# Mutational analysis of a nanobody designed against Imm1

The target was the immunity protein Imm1 from Pseudonocardiaceae, or possibly one domain of it.

Target sequence: MAELGVWYDQDSRDAYDEGDPVIPMRTAAELDALIERVRADTVAHRCPAMIQVGILGNEGYPVLEVGLGQDKGFIHYHAHDAGRTIGDGDPATTVEYVYMGSLSDVPADSEVPIETVRRGLHEFLATGTRPSVVSEEP

Starting nanobody, numbered sequentially like the target: QVQLQESGGGLVQPGGSLRLSCAASGSSISGYDVGWYRQAPGKQREPVAISAPSGRKSYAEPVKGRFTISRDNAQNKVYLQMNSLKPEDTAVYYCWLMGFLTRRKSWGQGTQVTVSS

The two are predicted to dock like this:
């Protein structure tokens, strides 16, 4: 079982700090509580938030970029291989998520139901490897 | 300990373009968030652009569509292409790098961009 690190920043006001540490996550219950906190914090925002998720103790990879919208979200997985969730959105368009006070364009077909995102994160917590909901890059 | 050095700033007329460069030494930028902040006189430092380790790019709303961030991991450099510059873009532009585990930014010294007719 992995211990995850989650980073979440709504407004980028920490630019001059010594750096906020990642939030450690050891259990599915802790992960679910963080997911709901992010979604609640951003319900009135123009765009949903994107967070970063990694494994504590690792340098760099694997890293997940995770969108946490109200009904939908996404997972982009990065290691030596790459992958992403693939849903039913228009692959020719993008949707916006906020990361560190900035707007990130994400392919609309990366979005899946939020429960699929939750399931993928639970799997990553349990295994430390690419979630089954994340398609392999060919 | 990483060191960052910006270059490419200067004086440019409205509507013009500049390309900022940031050379990193002491550590590879691979696997790190890298980006740009700017600070205008009397204002707080504000985000401009981010290049994630994946290559995903993010932009502050005032610059989206006009600025393009890029990175060259092999040459250990980060770039900011600034097009359609406006007087409001006048600021010192800072390059930064941040590791996932520490969430602490390393900053460059900054390069001045002045947009004036």

All structures and effects on binding were computed, and are presumably reasonable estimates rather than measurements.

## CDR2 and its neighbours on the target strands

In the first mutant, A52M with S58A, interaction with the target was predicted to be strongly favoured. Binder A52 had only grazed target E65, whereas the longer methionine lay against target M50, E65 and Y99. Binder position 58 lost its hydroxyl but stayed against target S102 and S104, and binder R56 moved a hydrogen bond from target S104 to H76. Neither mutation could be credited alone, and both entered the incumbent, the best design so far.

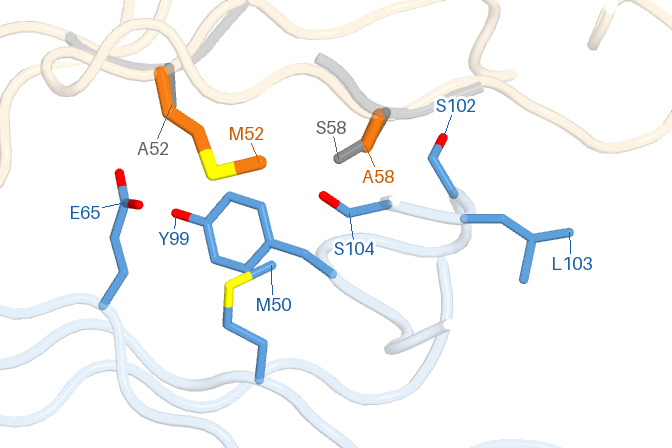
A52M and S58A beside target M50, E65, Y99, S102 and S104, with old side chains gray, new ones orange and target residues blue. Each close-up shows one of several predicted models, with close polar atoms joined by dashes; the text follows the consensus of the predictions, so the two can differ.

With D33N and I50T, the binder was predicted to hold the target less firmly, and the incumbent stood. Binder D33 had hydrogen-bonded to target Q52 and Y99, but the neutral asparagine kept only the Q52 bond. Binder I50 had rested on target Y99 and M100, while the smaller threonine scarcely reached Y99. Both mutations thus loosened contact with one target tyrosine, a plausible cause of the decline.

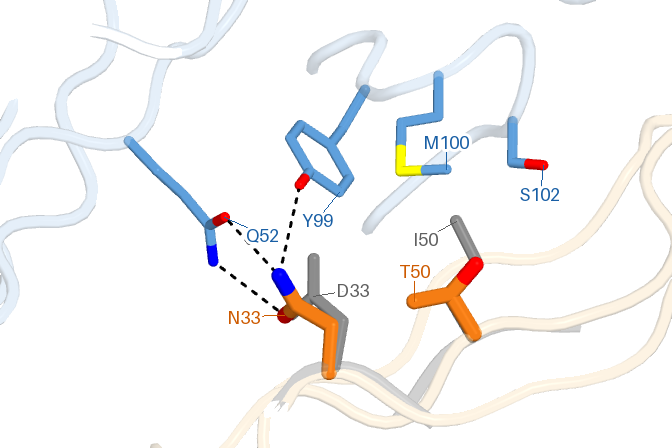
D33N and I50T beside target Q52, Y99, M100 and S102.

When M52R and F100L were introduced into the incumbent, predicted binding declined sharply, and both were discarded. Binder M52 had lain against target M50, E65 and Y99, and binder F100 had covered target G5, Q52, V53 and G54. The mutant could not be placed reliably on the target, so no new contacts were available to explain the loss.

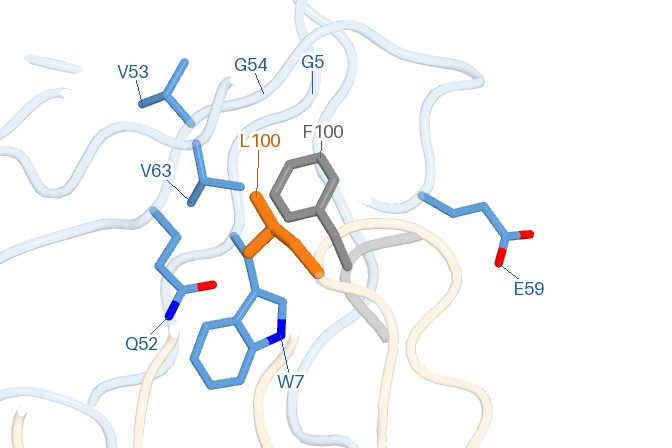
F100L among target G5, W7, Q52, V53, G54 and V63.

The model indicated that M52A with K57L left the interface about as strong, and the incumbent was retained. The restored alanine contacted target Y99 but gave up M50 and E65, while binder R56 and A58 also came against that tyrosine. Binder position 57 kept its hydrogen bond to target S104, which required only the backbone. The methionine therefore appeared dispensable, and S58A may have mattered in the earlier gain, unless K57L compensated here.

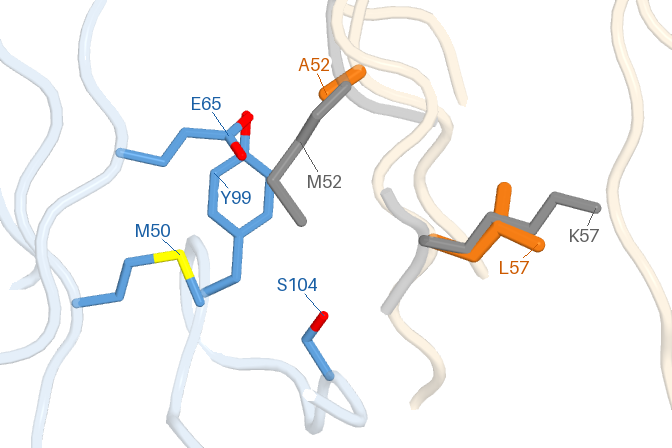
M52A and K57L beside target M50, E65, Y99 and S104.

## CDR3 and the target loops

Owing to M52H and R103L, the modelled interaction was severely undermined, and neither was kept. Binder R103 had lain along target W7 and V22, hydrogen-bonding to Q52 and, backbone to backbone, to G19. Leucine lacked its polar tip, and histidine replaced the flexible binder M52 with a polar ring. The mutant complex was too uncertain to show which change mattered.

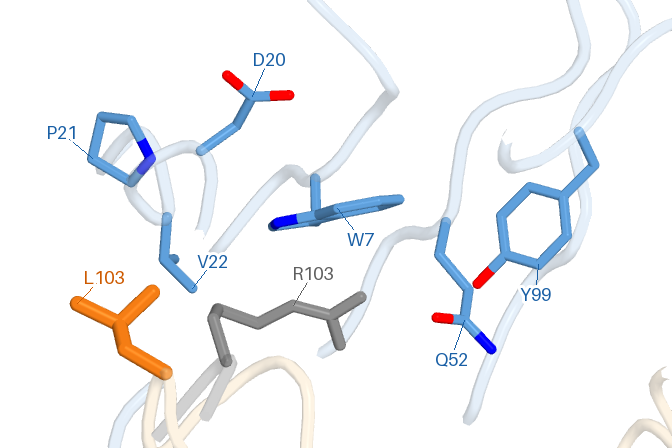
R103L near target W7, D20, P21, V22 and Q52.

Relative to the incumbent, G99Y with K105Q made the nanobody a better predicted binder, and both were carried forward. Binder G99 had hardly touched target E59; the tyrosine rested against it and hydrogen-bonded to the backbone of target N58 and G60. Binder position 105 remained at the fringe of target Y16 and D17, while binder L101 settled onto target G5 and G54. A side chain able to reach the target's 58–60 loop plausibly helped, although its effect was not separated from that of K105Q.

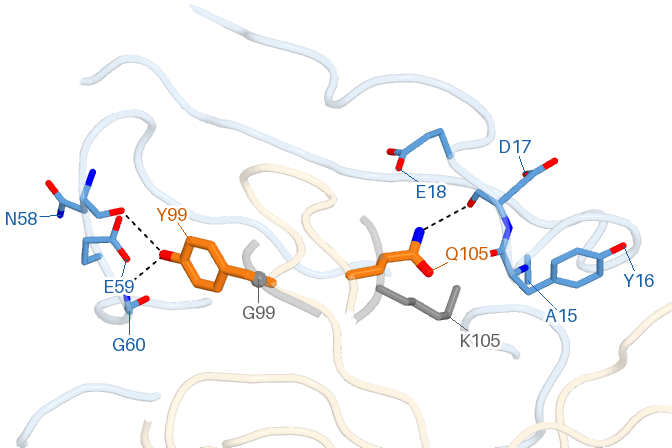
G99Y and K105Q with target Y16, D17, N58, E59 and G60.

Under the M52L and Q105R mutations, the interaction was expected to be essentially unaffected, so the incumbent remained. Binder M52 by now contacted target M50, Q52 and Y99, and the similarly hydrophobic leucine exchanged M50 for E65. Binder R105 gained a hydrogen bond to the backbone of target A15, while binder M98 lost contact with target W7.

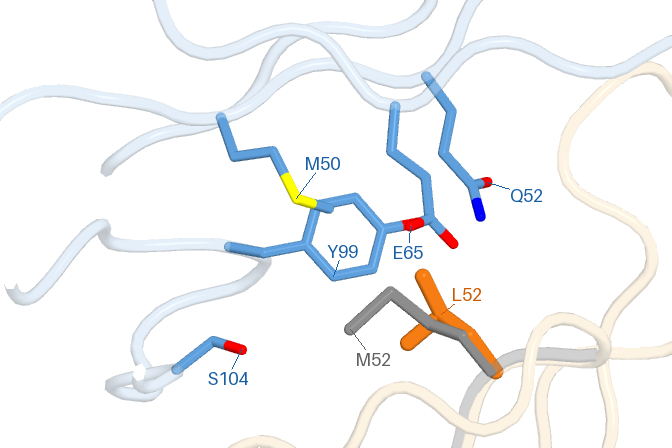
M52L among target M50, Q52, E65 and Y99.

With Y99L and R103L, the modelled binder held the target less firmly, and the pair was rejected. Binder L99 still met target E59 but could not reproduce the tyrosine's hydrogen bonds. Binder L103 lay on target W7, P21 and V22, without the arginine's bond to the backbone of target D20. Losing polar attachments to two target loops at once may have outweighed the retained packing.

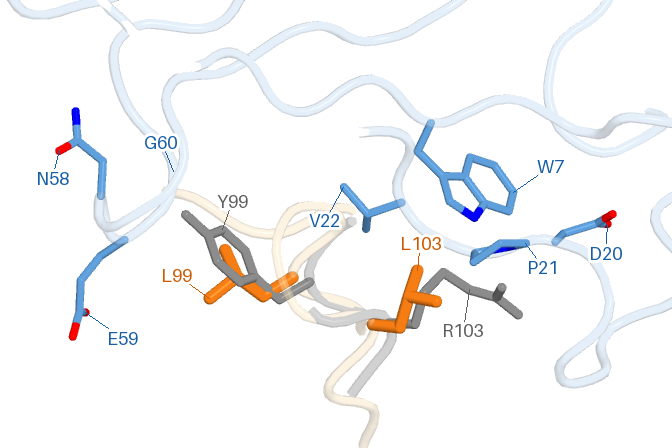
Y99L and R103L with target W7, D20, P21, V22, N58, E59 and G60.

## The CDRs around the target's Q52 and E65 strands

When S30M and F100L were introduced, computed binding declined, leaving the incumbent in place. Binder position 30 went from no stable contact to a glancing one with target Y61. Binder F100 had spanned target Q52, V53, G54 and V63, but leucine retained only Q52. Poorer coverage of these strands was a likely cause, although binder L101 gained contact with target L56.

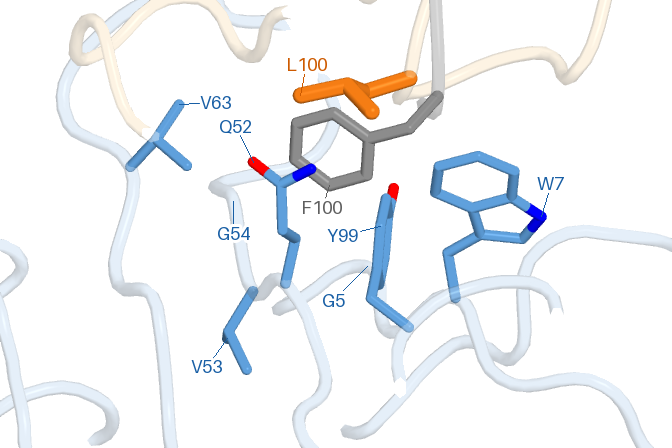
F100L beside target Q52, V53, G54 and V63.

According to the model, D33E with L101N greatly weakened the interface, and both were dropped. Binder E33 preserved the aspartate's hydrogen bonds to target Q52 and Y99. Binder N101 abandoned the leucine's packing on target G5 and G54 for hydrogen bonds to the backbone of target I55 and N58. Glycines leave a strand surface open to nonpolar cover, so this exchange may have been costly, though the longer glutamate could also have contributed.

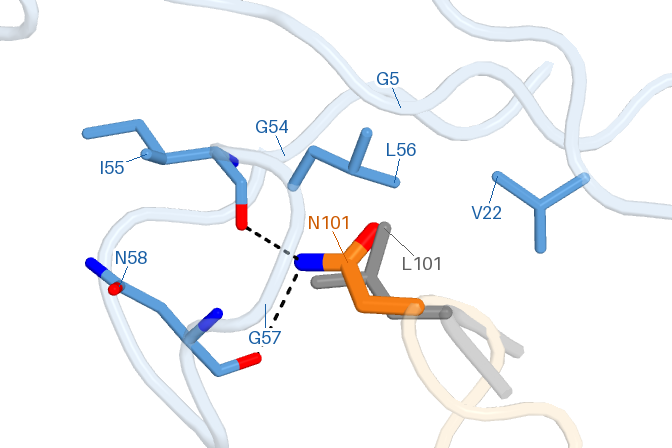
L101N near target G5, G54, I55 and N58.

As a result of S54E and T102V, the predicted interaction was badly undermined, and the incumbent stood. Binder S54 had hydrogen-bonded to target E65 and touched H78; glutamate lay against target Y61 and H78 but lost the bond. Bringing another carboxylate near target E65 was probably unfavourable. Binder position 102 lost only a marginal contact with target V22, while binder F100 shifted off target G54 and reached W7.

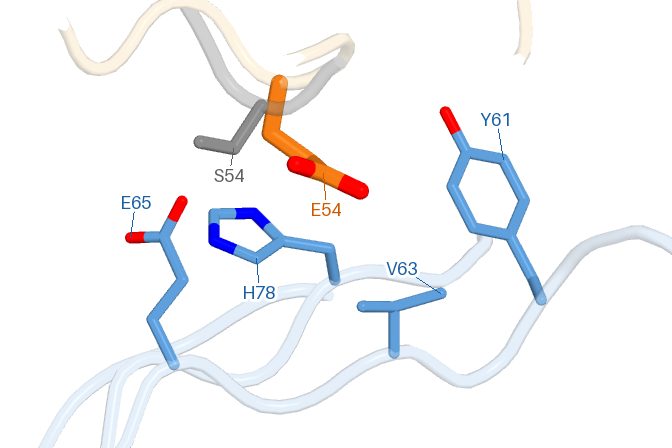
S54E beside target Y61, V63, E65 and H78.

Compared with the incumbent, P53V with Y99M gave a roughly equivalent predicted binder, which was not adopted. Where binder P53 had merely skimmed the target, valine packed against target Y61 and V63 and hydrogen-bonded to Y61 through its backbone. Binder M99 lost the tyrosine's hydrogen bonds but lay along target E59 and G60. Either the changes offset one another or those bonds were not essential.

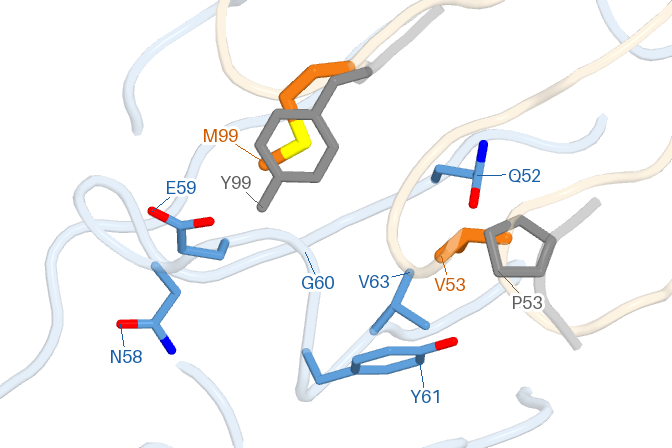
P53V and Y99M with target N58, E59, G60, Y61 and V63.

In the S30G and F100I mutant, the interaction was predicted to be largely unaffected, and the incumbent was kept. Binder G30 only brushed target Y61, where serine had made no lasting contact. Binder I100 relinquished target V53 and G54 but held Q52 and V63. Since leucine had lost target V63, reaching this hydrophobic residue may have mattered more than aromaticity, although the accompanying mutations differed.

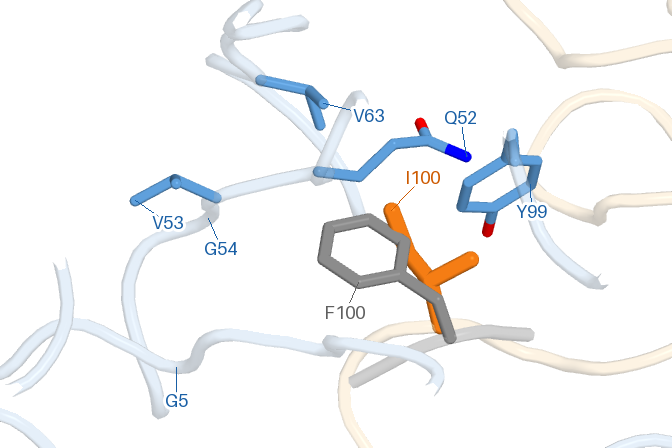
F100I among target Q52, V53, G54 and V63.

With S54V and L101G, the binder was expected to hold the target far less firmly, and neither was retained. Valine lacked the hydroxyl with which binder S54 engaged target E65, and glycine removed the side chain covering target G5 and G54. Either loss could have been responsible, but no dependable arrangement of the complex emerged.

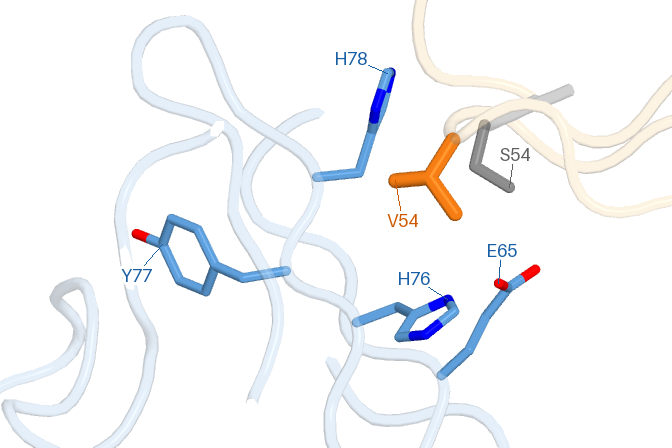
S54V near target E65, H76, Y77 and H78.

When D33L and S54I were placed in the incumbent, predicted binding fell steeply, and the mutant was set aside. Both replaced hydrogen-bonding side chains with hydrocarbon, potentially depriving target Q52, Y99 and E65 of partners. This reading rested on the old contacts alone, because the mutant's position on the target was unresolved.

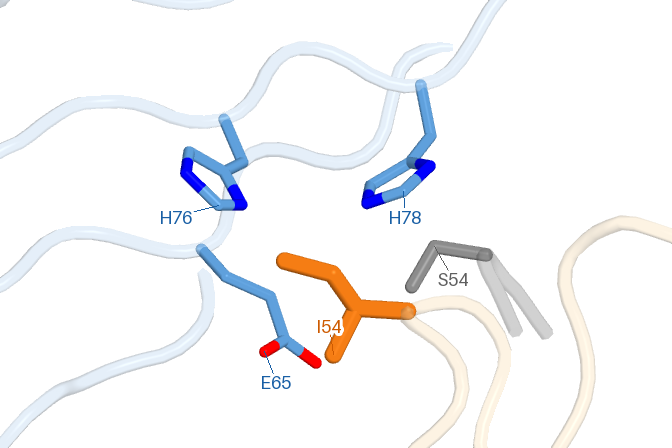
S54I beside target E65, H76 and H78.

The model suggested that I50L with S54G weakened the interface, so the incumbent was unchanged. Binder L50 still met target Y99 and M100, and binder G54 bonded to target E65 through its backbone but lost the serine's contact with H78. Binder R56 and W107 also parted from target S104 and Y16, respectively. Other contacts formed elsewhere, however, and the decline had no clear structural explanation.

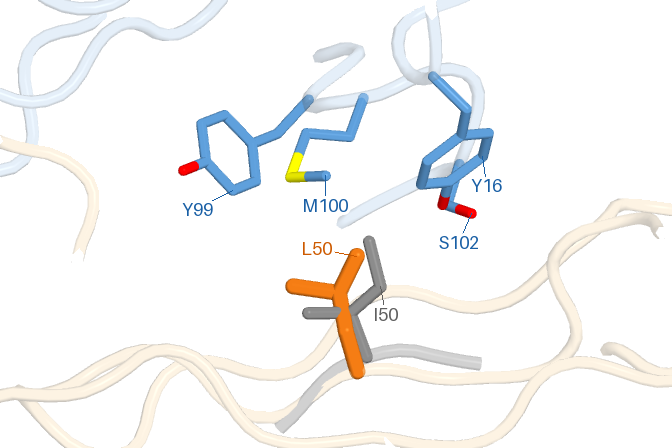
I50L with target Y16, Y99, M100 and S102.

## The interface as a whole

The best design carried A52M, S58A, G99Y and K105Q. It was predicted to bind far better than the starting nanobody, and its interface was modelled with confidence.

Final sequence: QVQLQESGGGLVQPGGSLRLSCAASGSSISGYDVGWYRQAPGKQREPVAISMPSGRKAYAEPVKGRFTISRDNAQNKVYLQMNSLKPEDTAVYYCWLMYFLTRRQSWGQGTQVTVSS

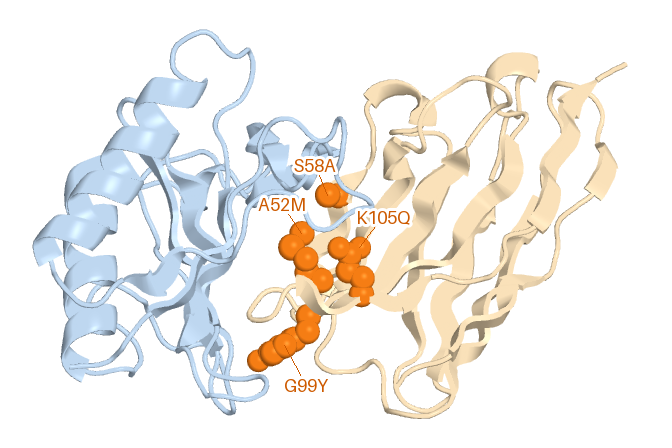
The final complex, with the target pale blue, the binder pale orange and side chains that differ from the start as orange spheres.

The predictions favoured nonpolar cover of the target strands, bordered by compact polar groups. On the binder, this meant aspartate at 33 for target Q52 and Y99, serine at 54 for target E65, and isoleucine at 50 for target Y99 and M100. Alanine suited binder position 58, while 52 accepted methionine, leucine or alanine. In CDR3, they favoured phenylalanine or isoleucine at 100 reaching target V63, leucine at 101 over target G5 and G54, tyrosine or perhaps methionine at 99 against the target's 58–60 loop, and arginine at 103 beside target W7 and D20. Binder R56, E61 and K64 formed salt bridges to target E65, R46 and the E96/D105 pair, respectively, but were never varied.

The predictions disfavoured mutants that replaced binder D33, I50 or S54, put arginine or histidine at 52, put leucine at 100 or 103, or removed the nonpolar side chain at 101. Because mutations were always paired, each of these preferences remained an inference.